# Varying a nanobody against 2-iminobutanoate/2-iminopropanoate deaminase

Target, 2-iminobutanoate/2-iminopropanoate deaminase: MSPKRIISTPLAPQPIGPYSQAVQVGNTVYLSGQIGMNVRTNEMVTGPIRDEAQQAFTNMKAVVEASGAKMSDVVKVNIFIRNFNDFPAINDVMKEFFQSPFPARSTVGVAELPKNARVEIESIVVIE

Starting nanobody, numbered sequentially along the chain: EVQLVESGGGLVQAGGSLRLFCAASGFTSGETIEAWLRQAPGKRREWVALISDVGVTNYAKSVKDRFTISRDNAKNTVSLQMNSLKPEDTAIYFCAKYVIEPRDVETSWGQGTQVTVSS

Computed backbone of the complex, before any changes:
Amino acid sequence: MSPKRIISTPLAPQPIGPYSQAVQVGNTVYLSGQIGMNVRTNEMVTGPIRDEAQQAFTNMKAVVEASGAKMSDVVKVNIFIRNFNDFPAINDVMKEFFQSPFPARSTVGVAELPKNARVEIESIVVIE
Amino acid sequence: EVQLVESGGGLVQAGGSLRLFCAASGFTSGETIEAWLRQAPGKRREWVALISDVGVTNYAKSVKDRFTISRDNAKNTVSLQMNSLKPEDTAIYFCAKYVIEPRDVETSWGQGTQVTVSS
Repeated sequence: MSPKRIISTPLAPQPIGPYSQAVQVGNTVYLSGQIGMNVRTNEMVTGPIRDEAQQAFTNMKAVVEASGAKMSDVVKVNIFIRNFNDFPAINDVMKEFFQSPFPARSTVGVAELPKNARVEIESIVVIE
Repeated sequence: EVQLVESGGGLVQAGGSLRLFCAASGFTSGETIEAWLRQAPGKRREWVALISDVGVTNYAKSVKDRFTISRDNAKNTVSLQMNSLKPEDTAIYFCAKYVIEPRDVETSWGQGTQVTVSS
């Protein structure tokens, strides 16, 4: 069994509970979900959903890069949203962070997210 | 271009204290995060403390309540007060400055300063 590597970066929100920003086993990196929290202020991004989503993807990108990977190494993205009316805007933001070929994706509606977030994004990376 | 120089490292007995300094030369504006990281022999570099341009601080669990990061904007320095030192804190300590831009982060590193904690 490959040892676990704990991934941590100051460029994404620090864990406030019993979890890591990401854990790598072998060539696979499992990222915790990211919400639109600004790392400089420790506050949620407010205003248009596009700004909150952009912060969430920026936080995820920081953790991906801290693992030594690139965004093109992301193979799966799970998106959790409170309101599907936000989906078109969140989808547009995702296009700013990925290029074809795109990762596999699930989008699921949820009742609540931490810090009253409107979107949370988790991912899996495979480094070759 | 920003250049960072660490100082204040040395040998100290367990339970002791040290204060590290990171002097920056050059000018940056905008959104920044400054951090202290450390690398023990045979280990990966890990961050231990950070402070943002608006004064928000965070600490790694292993050093929380023992280490304090602070910034003096007038002197363009960041310091790390390390109390209750343990042999496990032995490492080369690096300061880093992250300049956050809309689509990129520019990172500057110091050369490192050795901290050795004897039992």

All structures and binding outcomes here are computed predictions rather than measurements.

## The target's Pro10–Leu11 patch and Arg40 loop

Following T32P and Y98K, predicted binding to the target is greatly reduced. The binder's Tyr98, in CDR3, originally rests against the target's Pro10 and Leu11, while Thr32 in CDR1 only grazes target Arg40. The variant has no reliable pose. A charged lysine probably suits the nonpolar patch poorly, though proline could also distort CDR1. The starting sequence remains the working design.

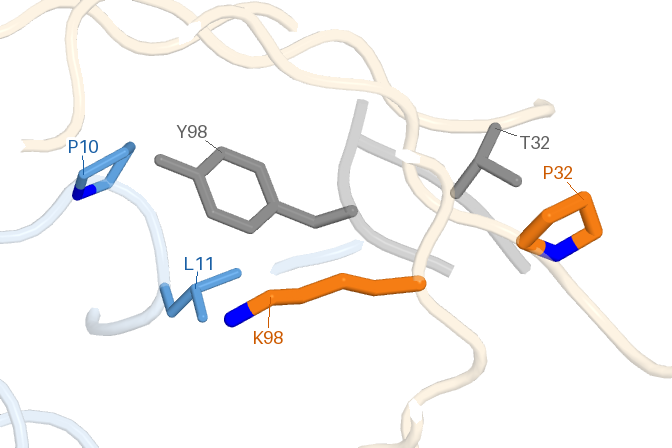
Y98K and T32P, with old side chains in gray, new ones in orange and the target's Pro10 and Leu11 in blue. These views use one predicted model apiece and draw its polar contacts as dashes; some don't hold up in repeat predictions, and the text doesn't count them.

The combination T32W, I33V, V54N and I100E is a large predicted loss for binding. The binder's Ile33, Val54 and Ile100 normally meet the target's Val39, Thr41 and Arg40, respectively. Making these side chains smaller or more polar may loosen their hold on that loop, but the new pose is too uncertain to tell.

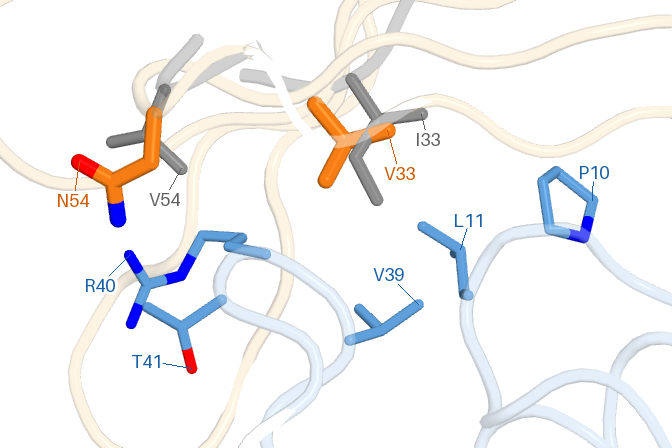
I33V and V54N, shown with the target's Val39, Arg40 and Thr41.

Variant 3, E31Y: predicted binding deteriorates versus the working design. The binder's Glu31 lies against target Arg40 and forms a salt bridge with it. Tyrosine cannot supply the negative charge, which plausibly explains why the variant finds no clear placement.

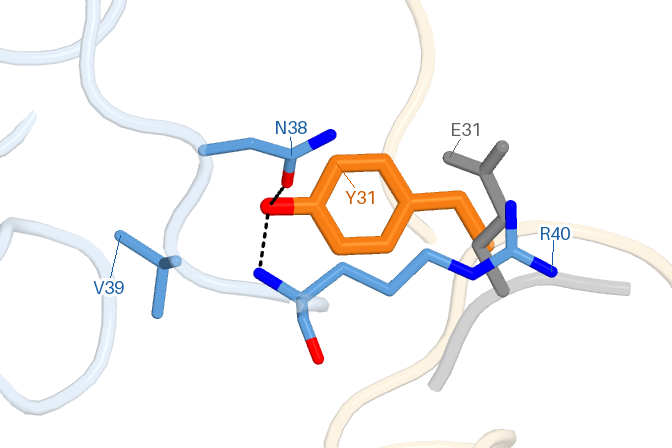
E31Y beside the target's Asn38, Val39 and Arg40.

Following Y98I and I100D, modelled binding falls sharply, and no dependable complex emerges. The binder gives up both the aromatic ring on target Pro10 and Leu11 and the hydrocarbon against target Arg40. An aspartate near arginine may look attractive, but a salt bridge needs the right geometry, and any benefit here fails to offset the losses.

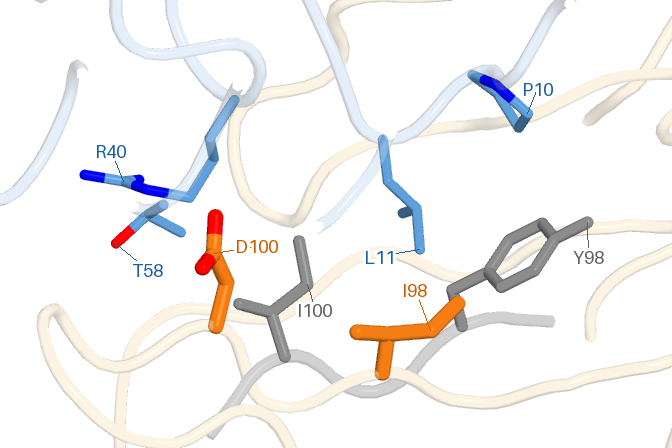
Y98I and I100D with the target's Pro10, Leu11, Arg40 and Thr58.

Together, T32W, I33Q, S52R and Y98Q are a large loss for computed binding. The binder's Ser52 normally hydrogen-bonds to the backbone of target Arg40, so an arginine here could bring both crowding and charge repulsion. The glutamines also replace nonpolar contacts with target Val39, Pro10 and Leu11. The pose is uncertain, and these effects cannot be separated.

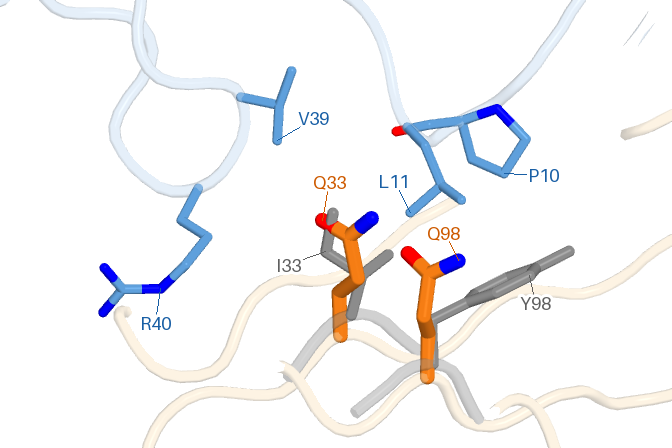
I33Q and Y98Q laid onto the earlier design's pose, with the target's Pro10, Leu11, Val39 and Arg40.

Variant 6, I100L: predicted binding improves over the working design. The binder's Leu100 sits against target Arg40 just as isoleucine does, so the contacts alone do not explain the gain. Leucine stays nonpolar but branches farther from the backbone, which may fit the arginine better. I100L is carried forward.

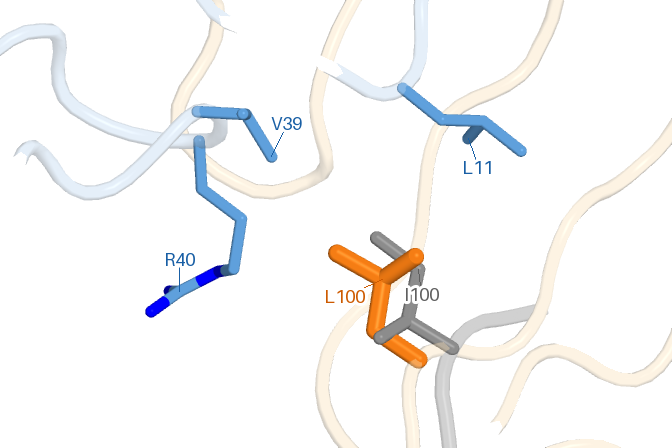
I100L with the target's Leu11, Val39 and Arg40.

Following N58P, L100E, P102T and D104Y, expected binding is much weaker, with no trustworthy pose. The changes replace the binder's Asn58, which touches target Gln14, and Leu100, which touches target Arg40. Binder Pro102 and Asp104 have little contact to lose. An acid at position 100 again accompanies a large loss, although it is never tested alone.

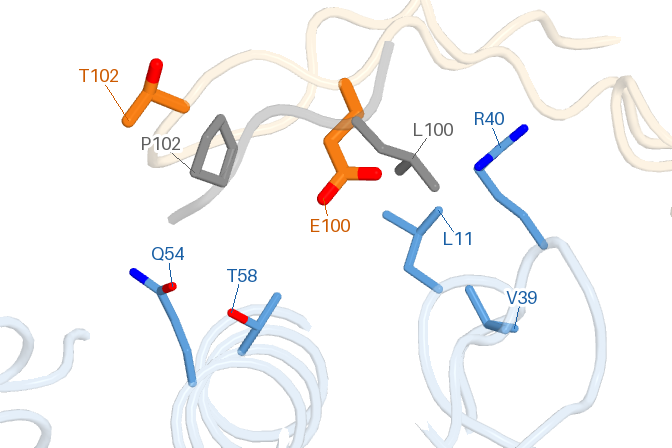
L100E and P102T with the target's Arg40, Gln54 and Thr58.

Y98V alone is a large predicted loss for binding. This variant isolates the binder's Tyr98, and without it the complex no longer takes a clear shape. Valine is hydrophobic but short, which suggests that the target's Pro10 and Leu11 need the reach and broad face of the ring. Aromatic rings often stack well against proline.

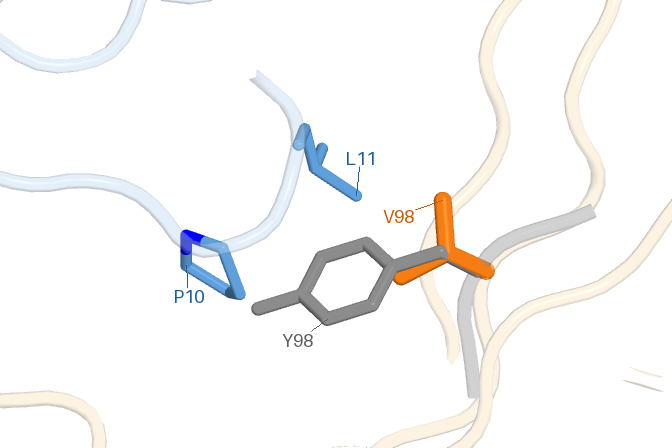
Y98V beside the target's Pro10 and Leu11.

## CDR2 beside the target's Arg40 and Thr41

Variant 9, D53E, V54D, V56Y and V105I: predicted binding deteriorates sharply versus the working design. Beforehand, the binder's Asp53 forms a salt bridge with target Arg40, Val54 and Val56 flank target Arg40 and Thr41, and Val105 meets target Leu11. Afterwards, the binder cannot be placed reliably. Adding charge and bulk in place of the compact CDR2 valines may spoil a close fit.

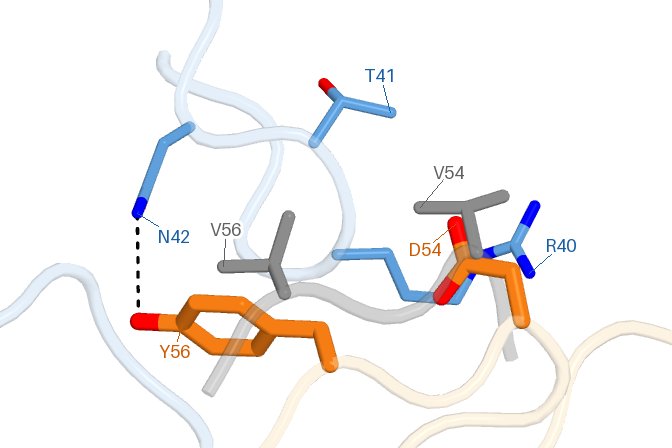
V56Y and V54D beside the target's Arg40, Thr41 and Asn42.

Following D53W and V56Y, computed binding is greatly reduced and the pose is unresolved. The binder loses an acid that pairs with target Arg40 and gains large rings where small residues meet the loop. Lost charge, crowding or both could be responsible.

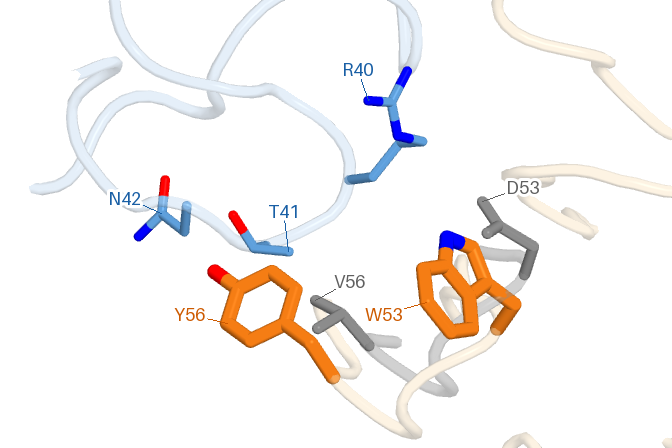
V56Y and D53W with the target's Arg40, Thr41 and Asn42.

D53Q is a large loss for predicted binding, again leaving no convincing pose. Glutamine can form hydrogen bonds, but it is neutral and longer than aspartate. This single change points to the salt bridge between binder Asp53 and target Arg40 as an anchor that polarity alone cannot replace.

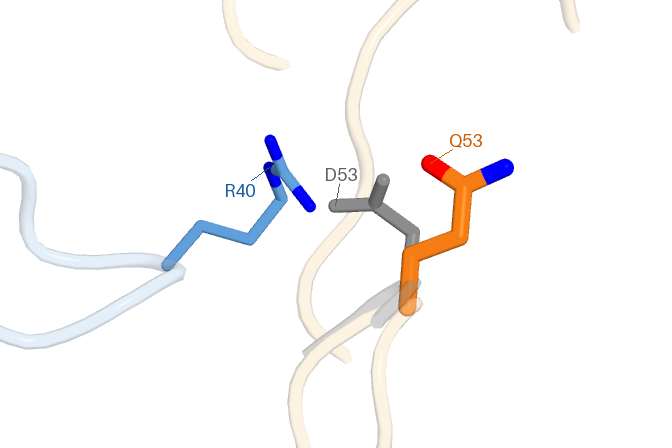
D53Q beside the target's Arg40.

## CDR3 and the target's helices

Variant 12, P102K and R103N: modelled binding improves over the working design. The binder's Pro102 only brushes target Gln54 and Thr58, whereas Lys102 lies against Gln54. At binder position 103, asparagine gives up arginine's salt bridge with target Glu96 and gains a hydrogen bond to Gln54, while keeping the backbone hydrogen bond to target Lys61 and the contact with Phe97. Engaging Gln54 may outweigh the lost charge pair. Both changes are carried forward, and neither can take the credit alone.

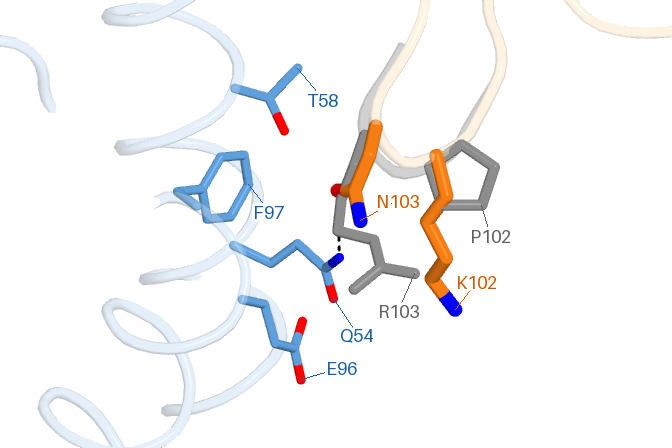
R103N and P102K with the target's Gln54, Thr58, Glu96 and Phe97.

Following S52T, V99L, N103T and V105A, predicted binding is enhanced. The binder's Thr52 keeps the hydrogen bond to the backbone of target Arg40, and Ala105 still reaches target Leu11. Binder Thr103 exchanges the hydrogen bond to target Gln54 for packing, while retaining the Lys61 and Phe97 contacts. Position 99 makes no lasting target contact before or after.

Elsewhere, binder Ile33 now reaches target Pro10, and binder Val56 leaves Arg40. Binder Asp104 forms a salt bridge with target Lys61, though it also nears the like-charged Glu65. The interface may have settled into a better overall fit, and all four changes enter the working design.

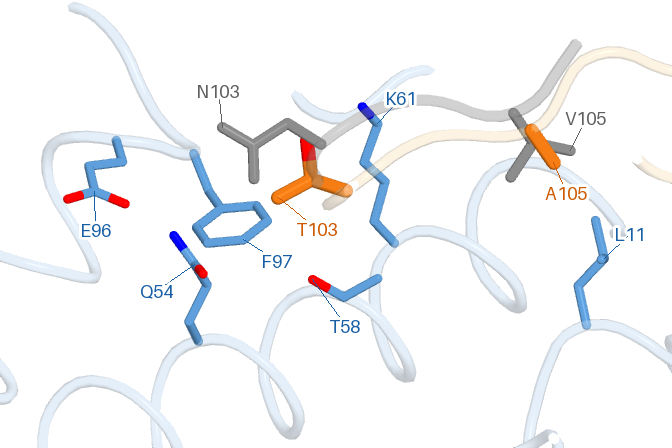
N103T and V105A with the target's Leu11, Gln54, Lys61 and Phe97.

The set E31W, Y98M, T103K and A105M is a large predicted loss for binding. The binder's Met98 still touches target Pro10 and Leu11, Lys103 hydrogen-bonds to the backbone of target Glu96, and Met105 extends to target Lys61 and Ala62. However, Trp31 loses the salt bridge with target Arg40, binder Leu100 leaves that arginine, and binder Ile33 parts from Pro10 and Val39. New helix contacts apparently cannot repay these losses on the loops.

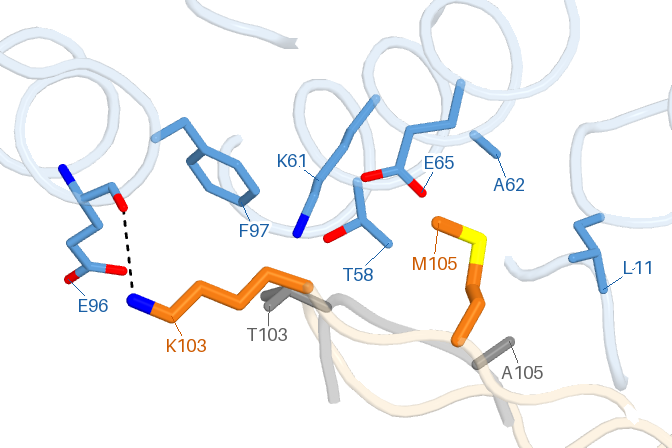
T103K and A105M with the target's Leu11, Lys61, Ala62, Glu96 and Phe97.

## The start of CDR2, between the target's Arg40 and Pro10

Variant 15, A35V, T52Y, K102S and A105L: expected binding deteriorates steeply versus the working design, and no firm pose remains. Before the changes, binder Ala35 and Lys102 only skim target Pro10 and Thr58, respectively, while Thr52 bonds to target Arg40 and Ala105 touches target Leu11. Three small side chains grow at once, so crowding is a plausible cause.

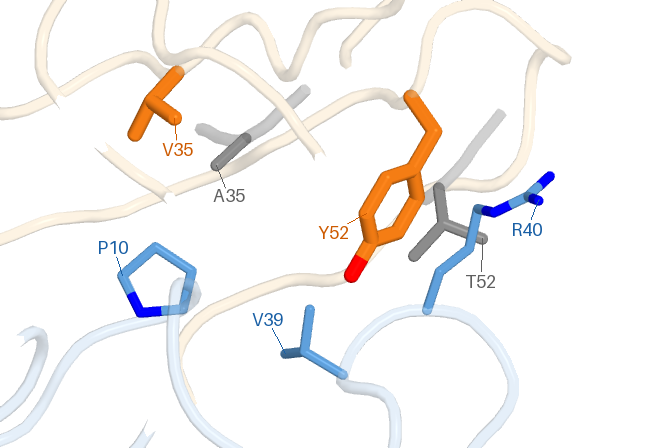
T52Y and A35V with the target's Pro10, Val39 and Arg40.

Following T52L alone, predicted binding is greatly reduced, with no reliable placement. Leucine is bulkier than threonine and has no hydroxyl to offer the backbone of target Arg40. Since serine and threonine both make that hydrogen bond, binder position 52 appears to need a small hydroxyl-bearing side chain.

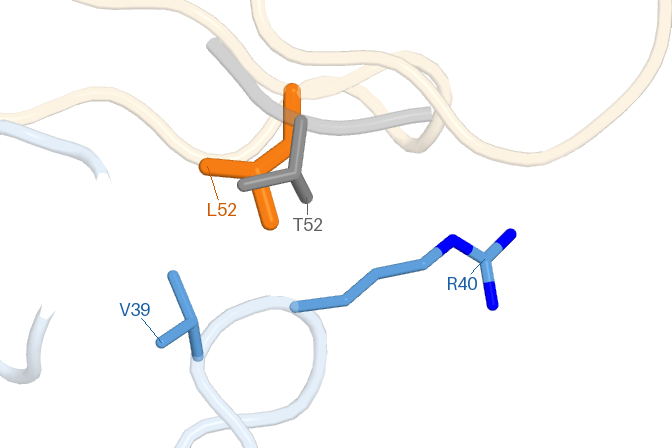
T52L beside the target's Val39 and Arg40.

L50V with D53E is a loss for computed binding. The binder's Val50 still touches target Pro10, and Glu53 keeps the salt bridge with target Arg40. Yet binder Ile33 slips off Pro10 and Val54 off Arg40. Even conservative changes in length may shift their neighbours, although either change could be the cause.

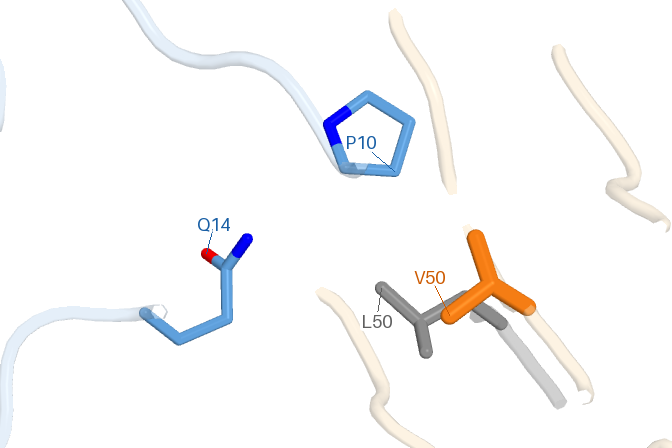
L50V with the target's Pro10 and Gln14.

Variant 18, L50E: predicted binding deteriorates greatly versus the working design. The binder's Glu50 still meets target Pro10, but framework residue Trp47 loses its hydrogen bond to target Ser8 and its packing against Ser8 and Thr9. A charge is probably costly in this nonpolar spot and may displace the adjoining framework.

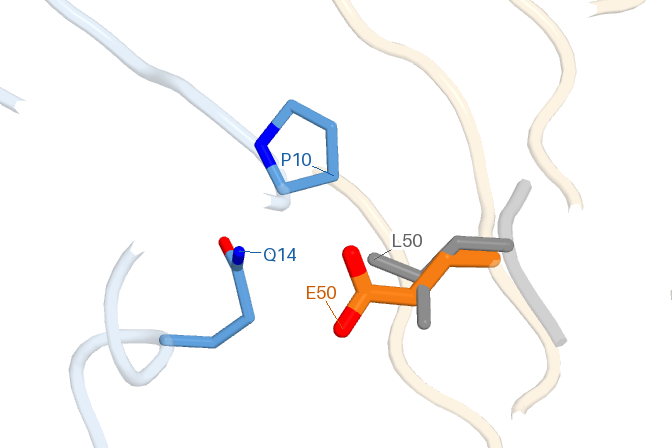
L50E with the target's Pro10 and Gln14.

## The whole interface

The best design is variant 13, which differs from the start by S52T, V99L, I100L, P102K, R103T and V105A. Its predicted binding is far better than that of the starting nanobody, although confidence in the modelled interface is only moderate.

Final sequence: EVQLVESGGGLVQAGGSLRLFCAASGFTSGETIEAWLRQAPGKRREWVALITDVGVTNYAKSVKDRFTISRDNAKNTVSLQMNSLKPEDTAIYFCAKYLLEKTDAETSWGQGTQVTVSS

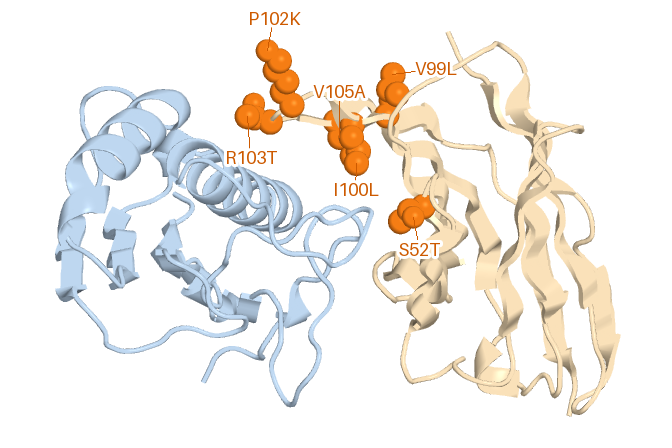
The final complex, with the target in pale blue, the binder in pale orange and side chains that differ from the start as orange spheres.

The predictions favor a binder that surrounds the target's Arg40 with acids at positions 31 and 53, a small hydroxyl at 52 and leucine at 100. Over the target's Pro10–Leu11 patch, they favor aromatic Tyr98 and nonpolar Leu50, alongside binder Trp47 and Ile33. With less certainty, because the evidence comes from combined changes, they favor compact side chains at 54, 56 and 105, and a CDR3 whose Thr103 and Asp104 engage the target's Gln54, Lys61 and Phe97. They disfavor neutralizing the acids beside Arg40, removing the ring at 98, placing a bulky residue at 52 or putting an acid at 50.